User: A glutamate on one helix of this target, an AAA domain-containing protein from Actinomycetes, pairs with an arginine from a nanobody. What else holds the two together?

Target: MARRVAMVNNKGGVGKSGTTVRLAEGLAKAGKRVFVVDMDPQGNSSQMFGWHYDPAKKQPTISQAIKANTDSDALGSAREVFQPIAWTCDYAERISIAPARLPLENRMSEAGIAGAWRRLEKALDGVDDAVDYTLIDCPPSLFHLTQLGLAAAHDAVIVTEADFYSIEGAKRVRDFIEHKAPKDLANPGLSIRGVIINRYKDTVRQNEQRDSIRRIFGPLVWDPTVKFIEQLATSNNNGISLDESKGDRLPEIRATYELLTQTFLKEIPHP

Starting nanobody: QVQLVESGGGLVQPGRSLRLSCAASGYSRPIVLMAWYRQAPGKQRELVASILDSGRTYYADSVKGRFTISRDNGKNTVYLQMNSLKPEDTAVYYCNVPLTNYWGQGTQVTVSS

Modelled complex:
């Protein structure tokens, strides 16, 4: 059975989808089989894996799998949603994506309905048994779509920046997971396993804010901090792997995510 | 009901050692992160050390190399071994579960000749 990890924040623009994608890449390079569930209607992680909707193919997305659970239990409804990614590197075969599109917003109308927050968990039931990890890329909120991800997850990893509003967002995610998710989502086993500091610029102000994050979260803060590097953003926008990417900063980016992957495997082990 | 109970505080001479313990009870789920804080009179409470259930640690700069945090996951107990104690270490030491913000009542540590 896969270990399900929710990738979360409560502020847009912190690079959570890119972090999700590069962790999935690192895990696949380490020989792990990885499912990624895109739970953001904007579809950023789907696009970063090179997925594009083709209306002629009538491809299902995660929204249909969730919707199937509205009137009765359609356990495992996500089985036909997972698709190969478009990357050409050899480890791409170990990654599958359950993509998102704008119609995923329609699931937000289910907020407040008893049990609706479990519909992603039901959609995944039995689907990810043969993979090592399922990464759930949540939208930048604590609303229903993120709650679907948190209810389905065993662990959470918070992505933040070294700035005031991103840190306040990370605290709100922490407070929700620790004080509300046990009862409100019936998920008392959900635990925070990591905090990743992203888009870091080595300024005096950001150094002070990073120290603040370390005082709040302690050893939950993973090393290394991910620097702001334009070539990483270019790789994300092009929807390709880091091995397919070009640039003089790419070796540094690959090394950063190799180290973060080692920490991921240590803190979120799966036999 | 969650309860954190510290023990092991006392009066010691500079350069000596002291070991603090904190037992957590009434917690119905795994405790991921446990921590020690301290508060000297007239000062703000400050982080001393913290430890994950995996064994990863964090130490304040002022105590690195002198203090060691450890835990027994089966007993939900965290320890603080304090070596080479200085008068500046004099404080009330609090056990804390940072993610849920539960606190113990504290134990006094006094380092003086």
């Amino acid at each position: 059975m896969a270990r399900r990890v929710a990738m979360v924040n409560n502020k847009g623009g912190v690079g959570k989808s890119g972090t999700t994608v590069r962790l999935a890449e690192g895990l696949a390079k380490a020989g792990k089989r990885v499912f990624v569930v895109d739970m953001d209607p904007q579809g950023n992680s789907s696009q970063m894996f090179g997925w594009h909707y083709d209306p002629a193919k009538k491809q299902p997305t995660i929204s249909q799998a969730i919707k199937a659970n509205t009137d009765s239990d359609a356990l495992g409804s996500a089985r036909e949603v997972f698709q190969p990614i478009a990357w050409t590197c050899d480890y791409a075969e170990r990654i599958s994506i359950a993509p998102a599109r704008l119609p995923l917003e329609n699931r937000m109308s289910e907020a407040g309905i008893a049990g609706a927050w479990r519909r992603l968990e039901k959609a995944l039931d039995g689907v990810d048994d043969a993979v090592d990890y399922t990464l759930i890329d949540c939208p930048p909120s604590l609303f229903h779509l993120t709650q679907l991800g948190l209810a389905a997850a065993h662990d959470a990893v918070i992505v933040t920046e070294a700035d005031f509003y991103s840190i306040e967002g990370a605290k709100r995610v922490r407070d929700f997971i620790e004080h509300k998710a046990p009862k409100d989502l019936a998920n008392p086993g959900l635990s925070i396993r990591g905090v990743i500091i992203n888009r870091y610029k080595d300024t005096v102000r950001q150094n002070e804010q990073r120290d603040s994050i370390r005082r709040i979260f302690g050893p939950l803060v993973w090393d290394p901090t991910v620097k702001f590097i334009e070539q990483l953003a270019t790789s994300n926008n092009n929807g390709i792997s880091l091995d397919e990417s070009k640039g003089d900063r790419l070796p540094e980016i690959r090394a950063t995510y190799e180290l973060l992957t080692q920490t991921f495997l240590k803190e979120i082990p799966h036999p | 009901q969650v309860q954190l109970v510290e023990s092991g505080g006392g009066l010691v001479q500079p350069g000596r050692s002291l070991r603090l313990s904190c037992a957590a009870s009434g917690y119905s789920r795994p405790i991921v992160l446990m921590a020690w804080y301290r508060q000297a009179p007239g000062k703000q409470r400050e982080l001393v050390a913290s430890i994950l259930d995996s064994g990863r640690t964090y130490y304040a700069d002022s105590v690195k190399g002198r203090f060691t945090i450890s835990r027994d996951n089966g007993k939900n107990t965290v320890y603080l071994q304090m070596n080479s104690l200085k008068p500046e270490d004099t404080a009330v030491y609090y056990c804390n579960v940072p993610l849920t913000n539960y606190w113990g009542q504290g134990t006094q540590v006094t380092v003086s000749s």

Advisor: That glutamate is E178, numbering each chain sequentially rather than by an antibody scheme. Its partner, nanobody R29 in CDR1, also hydrogen bonds to the target's backbone. CDR2 covers target P219 and L220 and forms salt bridges with R193 and E267, while L99 in CDR3 rests against target R174, E178 and L220. All structures and binding effects here are computed, not measured in a laboratory.

User: What does the nanobody mutation N101H do?

Advisor: N101, in CDR3, has no steady contact with the target. The mutation is predicted to diminish binding. No reliable pose emerges, so contacts cannot explain why, and the starting design stays.

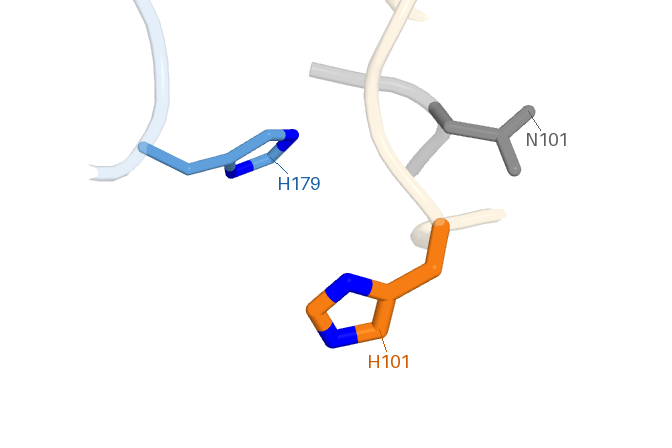
N101H overlaid on the earlier pose near H179, with the old side chain gray, the new one orange and target residues blue. Throughout, dashed lines are the polar contacts of just the one model drawn; some don't hold up in repeat predictions, and the text doesn't count them.

User: And T57I+N101H?

Advisor: T57, in CDR2, only grazes target P219, and N101 has no regular partner. The pair underperforms the starting design in silico. The pose is again uncertain, so isoleucine evidently does not rescue the histidine.

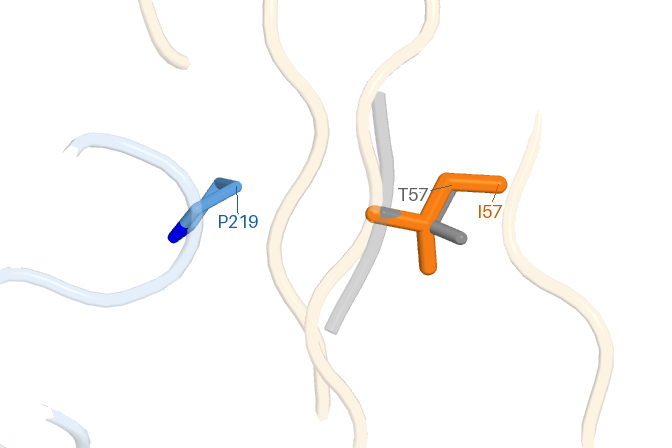
T57I beside target P219.

User: What about P98N+T100G+N101H?

Advisor: All three lie in CDR3, where only T100 brushes the target, at E178 and H179. This step is predicted to bind far better and becomes the best design so far. H101 packs against target H179, while N98 lightly touches E178 and G100 grazes H179. Nanobody P30, V32 and L47 gain contacts with target G189, R193 and R215, though L99 leaves E178 and L220. Removing a proline and adding a glycine may let the loop settle differently, but no single mutation can take the credit.

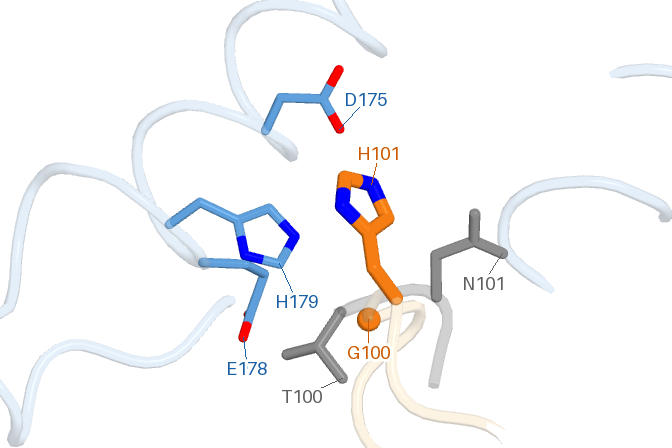
T100G and N101H with target D175, E178 and H179.

User: From there, how does P30S+L33A+H101D fare?

Advisor: P30 and L33, in CDR1, lie against target G189 and P219, and H101 against H179. Together the mutations are predicted to diminish binding sharply, and they are dropped. There is no dependable pose. Aspartate near the target's acidic D175 may be repelled, but the three effects cannot be separated.

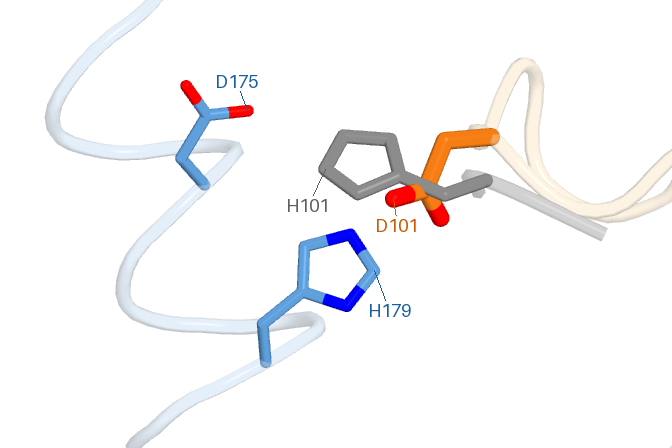
H101D overlaid on the earlier pose, near target D175 and H179.

User: And H101G?

Advisor: This removes the ring that leans on target H179. Predicted binding is essentially unchanged, and H101 stays. Glycine makes a backbone hydrogen bond to H179, suggesting that the ring is dispensable in this version of the loop.

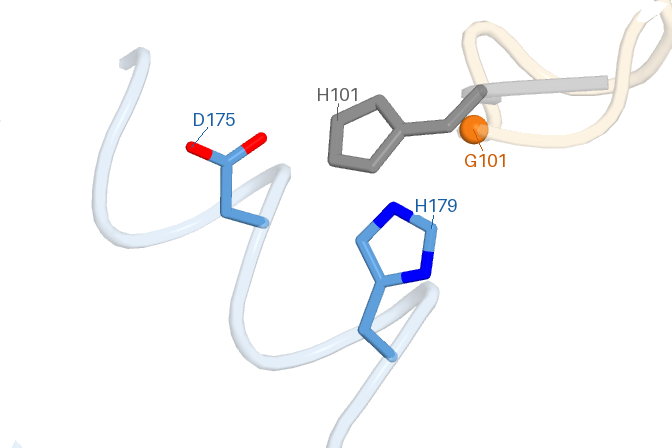
H101G with target D175 and H179.

User: What happens with T57I+Y58W?

Advisor: In CDR2, T57 skims target P219, while Y58 lies across R214, G218 and P219. The pair outperforms the best design so far in silico and is carried forward. W58 keeps those contacts and adds R215, whereas I57 still only skims P219. Elsewhere, nanobody L33 reaches target L220, H101 hydrogen bonds to D175, and Y102 packs against H179. The broader tryptophan ring plausibly covers this surface more fully, though it is not tested alone.

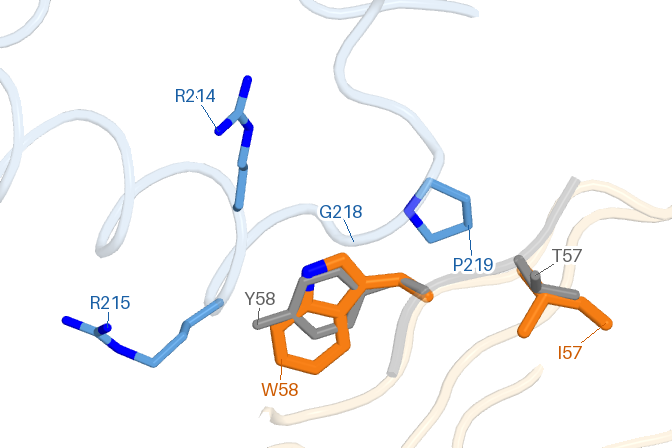
Y58W and T57I with target R214, R215, G218 and P219.

User: How about D53Q+Y102F?

Advisor: D53, in CDR2, forms a salt bridge with target R193, and Y102, in CDR3, rests on H179. The variant is predicted to bind much worse, so neither mutation is kept. Q53 hardly reaches R193, F102 has no steady contact, and nanobody H101 loses its hydrogen bonds to D175 and H179. Losing the charge pair is a likely cost, but the missing tyrosine hydroxyl may matter too.

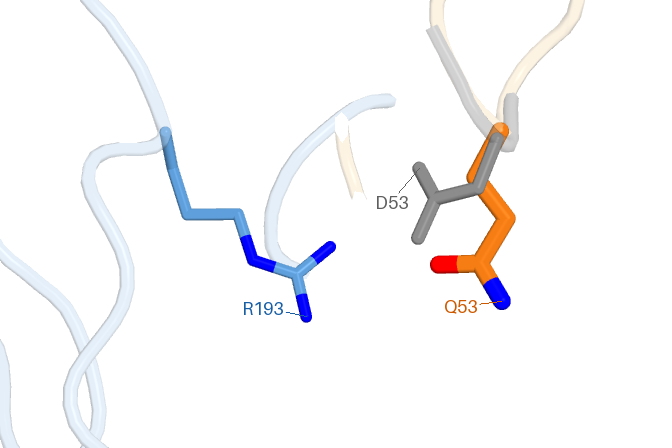
D53Q beside target R193.

User: And L33D+S54Y?

Advisor: L33 touches target P219 and L220, and S54, in CDR2, hydrogen bonds to E267. This step underperforms badly in silico and is set aside. Without a trustworthy pose, I can only infer that a charge suits the nonpolar patch poorly, or that tyrosine is too bulky for the serine's place.

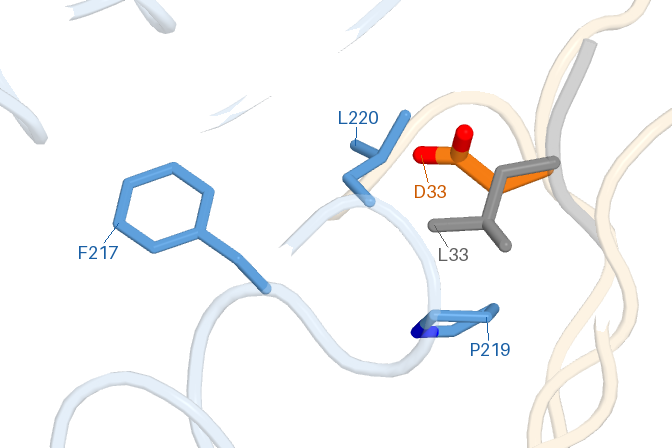
L33D overlaid on the earlier pose, near target F217, P219 and L220.

User: What does L33A do alone?

Advisor: It shortens that same leucine against target P219 and L220. The mutation is predicted to boost binding, giving a new best design so far. A33 makes no steady contact, but nanobody L99 regains L220 while leaving R174, and L47 loses R215. A small, uncharged side chain may make room for L99. The earlier loss with P30S+L33A+H101D may therefore stem from the other mutations, although the background differs.

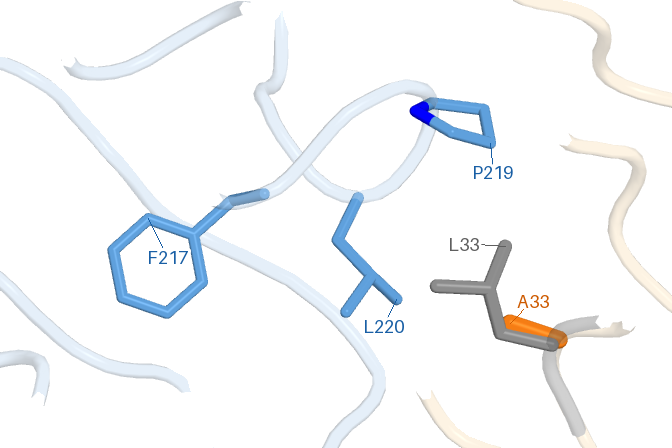
L33A with target F217, P219 and L220.

User: What about N98D?

Advisor: By now N98 packs against target E178 and hydrogen bonds to it. Aspartate is predicted to bind far worse, so asparagine stays. D98 puts a negative charge close to E178, nanobody Y27 loses its hydrogen bond to that glutamate, and R29 loses its packing there and its bond to the I177 backbone. The two side chains are nearly the same shape, so repulsion and the loss of a hydrogen bond donor are the likely causes.

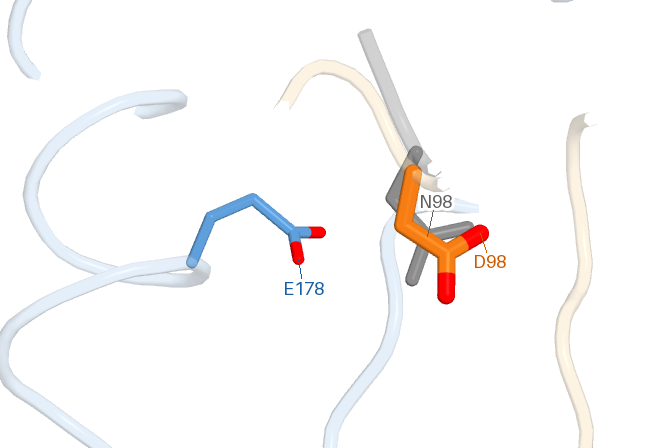
N98D beside target E178.

User: And L52Q?

Advisor: L52, in CDR2, sits against target P219 and L220. In silico, the variant underperforms by a wide margin and is discarded. Q52 keeps both contacts and even adds hydrogen bonds to E267 and the L220 backbone, while nanobody R29 loses its bond to I177. The contacts do not readily explain so large a drop. Perhaps the new bonds fail to repay the cost of stripping water from an amide on a greasy patch.

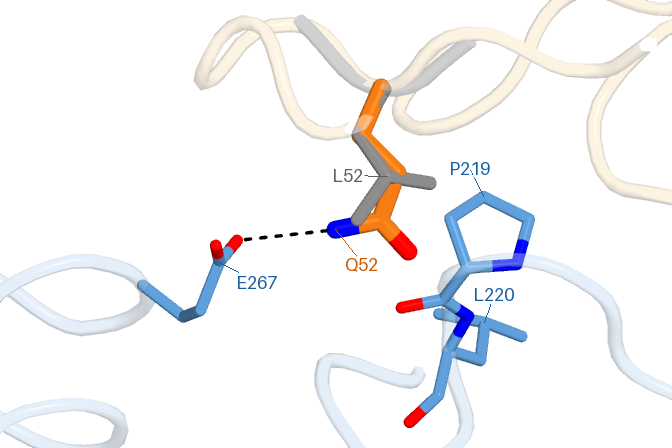
L52Q with target P219, L220 and E267.

User: How does R29V+W58D+H101A fare?

Advisor: R29 pairs with target E178, packs on P182 and P188, and hydrogen bonds to the backbone of I177, P188 and L190. W58 covers R214, R215, G218 and P219, and H101 bonds to D175 and H179. Replacing all three is predicted to diminish binding greatly, and they stay as they are. No convincing pose remains, probably because several anchors go at once.

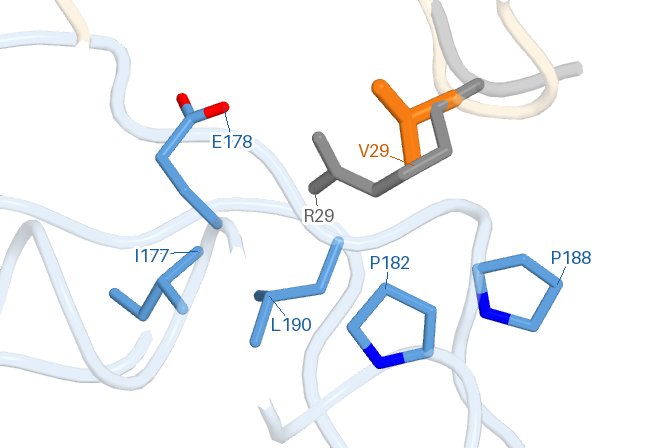
R29V with target I177, E178, P182, P188 and L190.

User: What about I51F+L52Y+R56Y?

Advisor: Within CDR2, I51 grazes target P219, L52 touches P219 and L220, and R56 hydrogen bonds to the backbone of P219 and V221. This combination is predicted to bind much worse and is not adopted. The pose is unresolved. Three aromatic rings may crowd the loop, and tyrosine is unlikely to reproduce the arginine's bonds.

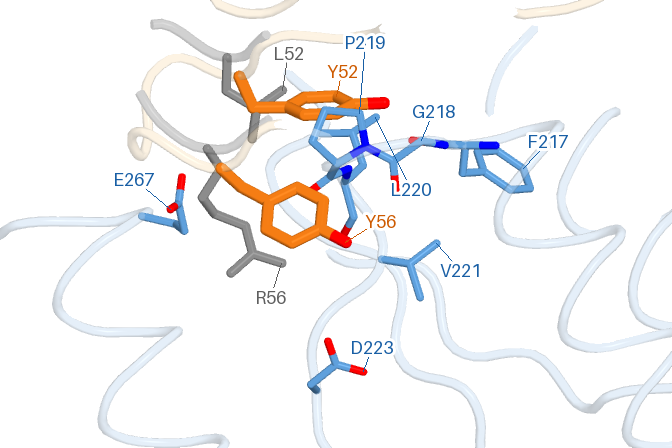
R56Y and L52Y overlaid on the earlier pose, near target F217 through V221, D223 and E267.

User: And R29N+G100T?

Advisor: R29 holds target E178 and the nearby backbone, while G100 just brushes H179. The pair underperforms in silico, leaving the best design so far in place. N29 makes only faint contact with E178, P182 and P188. T100 packs against E178 and H179, but neighbouring H101 loses its packing on D175 and its backbone bond to H179. Asparagine probably lacks the reach and charge needed, though threonine may also disturb CDR3.

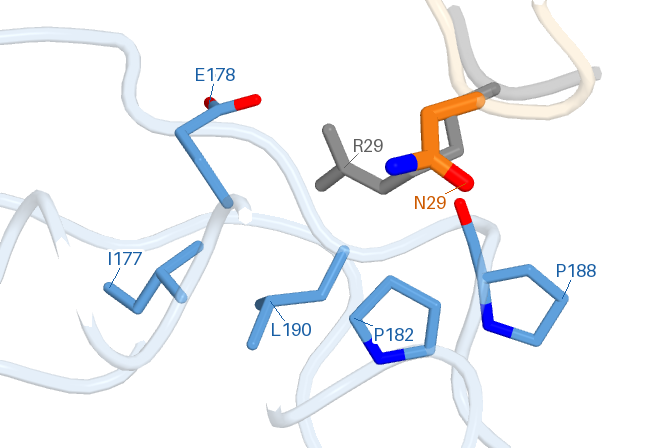
R29N with target I177, E178, P182, P188 and L190.

User: Which design comes out best, and what does this target want?

Advisor: The best carries L33A+T57I+Y58W+P98N+T100G+N101H. It has a confidently modelled interface and is predicted to bind far better than the start.

Final nanobody: QVQLVESGGGLVQPGRSLRLSCAASGYSRPIVAMAWYRQAPGKQRELVASILDSGRIWYADSVKGRFTISRDNGKNTVYLQMNSLKPEDTAVYYCNVNLGHYWGQGTQVTVSS

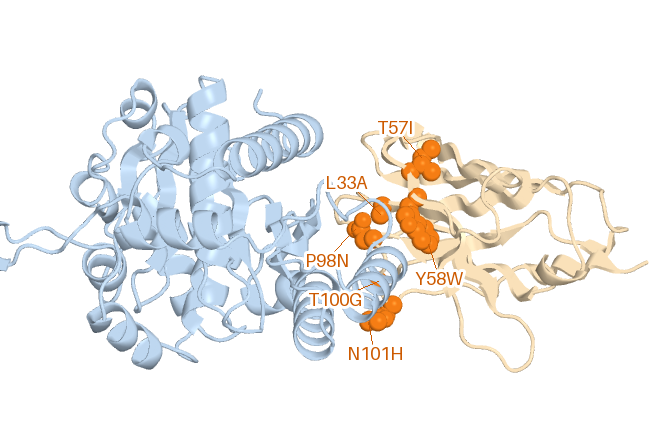
The final complex, with the target pale blue, the nanobody pale orange and side chains that differ from the start as orange spheres.

Around target E178, the predictions favor hydrogen bond donors: a long, positive R29 that also reaches the backbone, supported by Y27 and a neutral N98. Glycine at nanobody position 100 accompanies the favored CDR3 loop, where H101 and Y102 meet target H179, although glycine can also serve at 101.

Around target P219 and L220, they favor nonpolar L52 and L99, a small uncharged residue at 33, and a broad ring at 58 extending toward R215. The polar partners worth keeping are D53 for target R193, S54 for E267 and R56 for the backbone, though the evidence for each comes from combined mutations.

The predictions argue against negative charge near E178, glutamine at 52 even when it adds hydrogen bonds, and packing several new aromatic rings into CDR2 at once.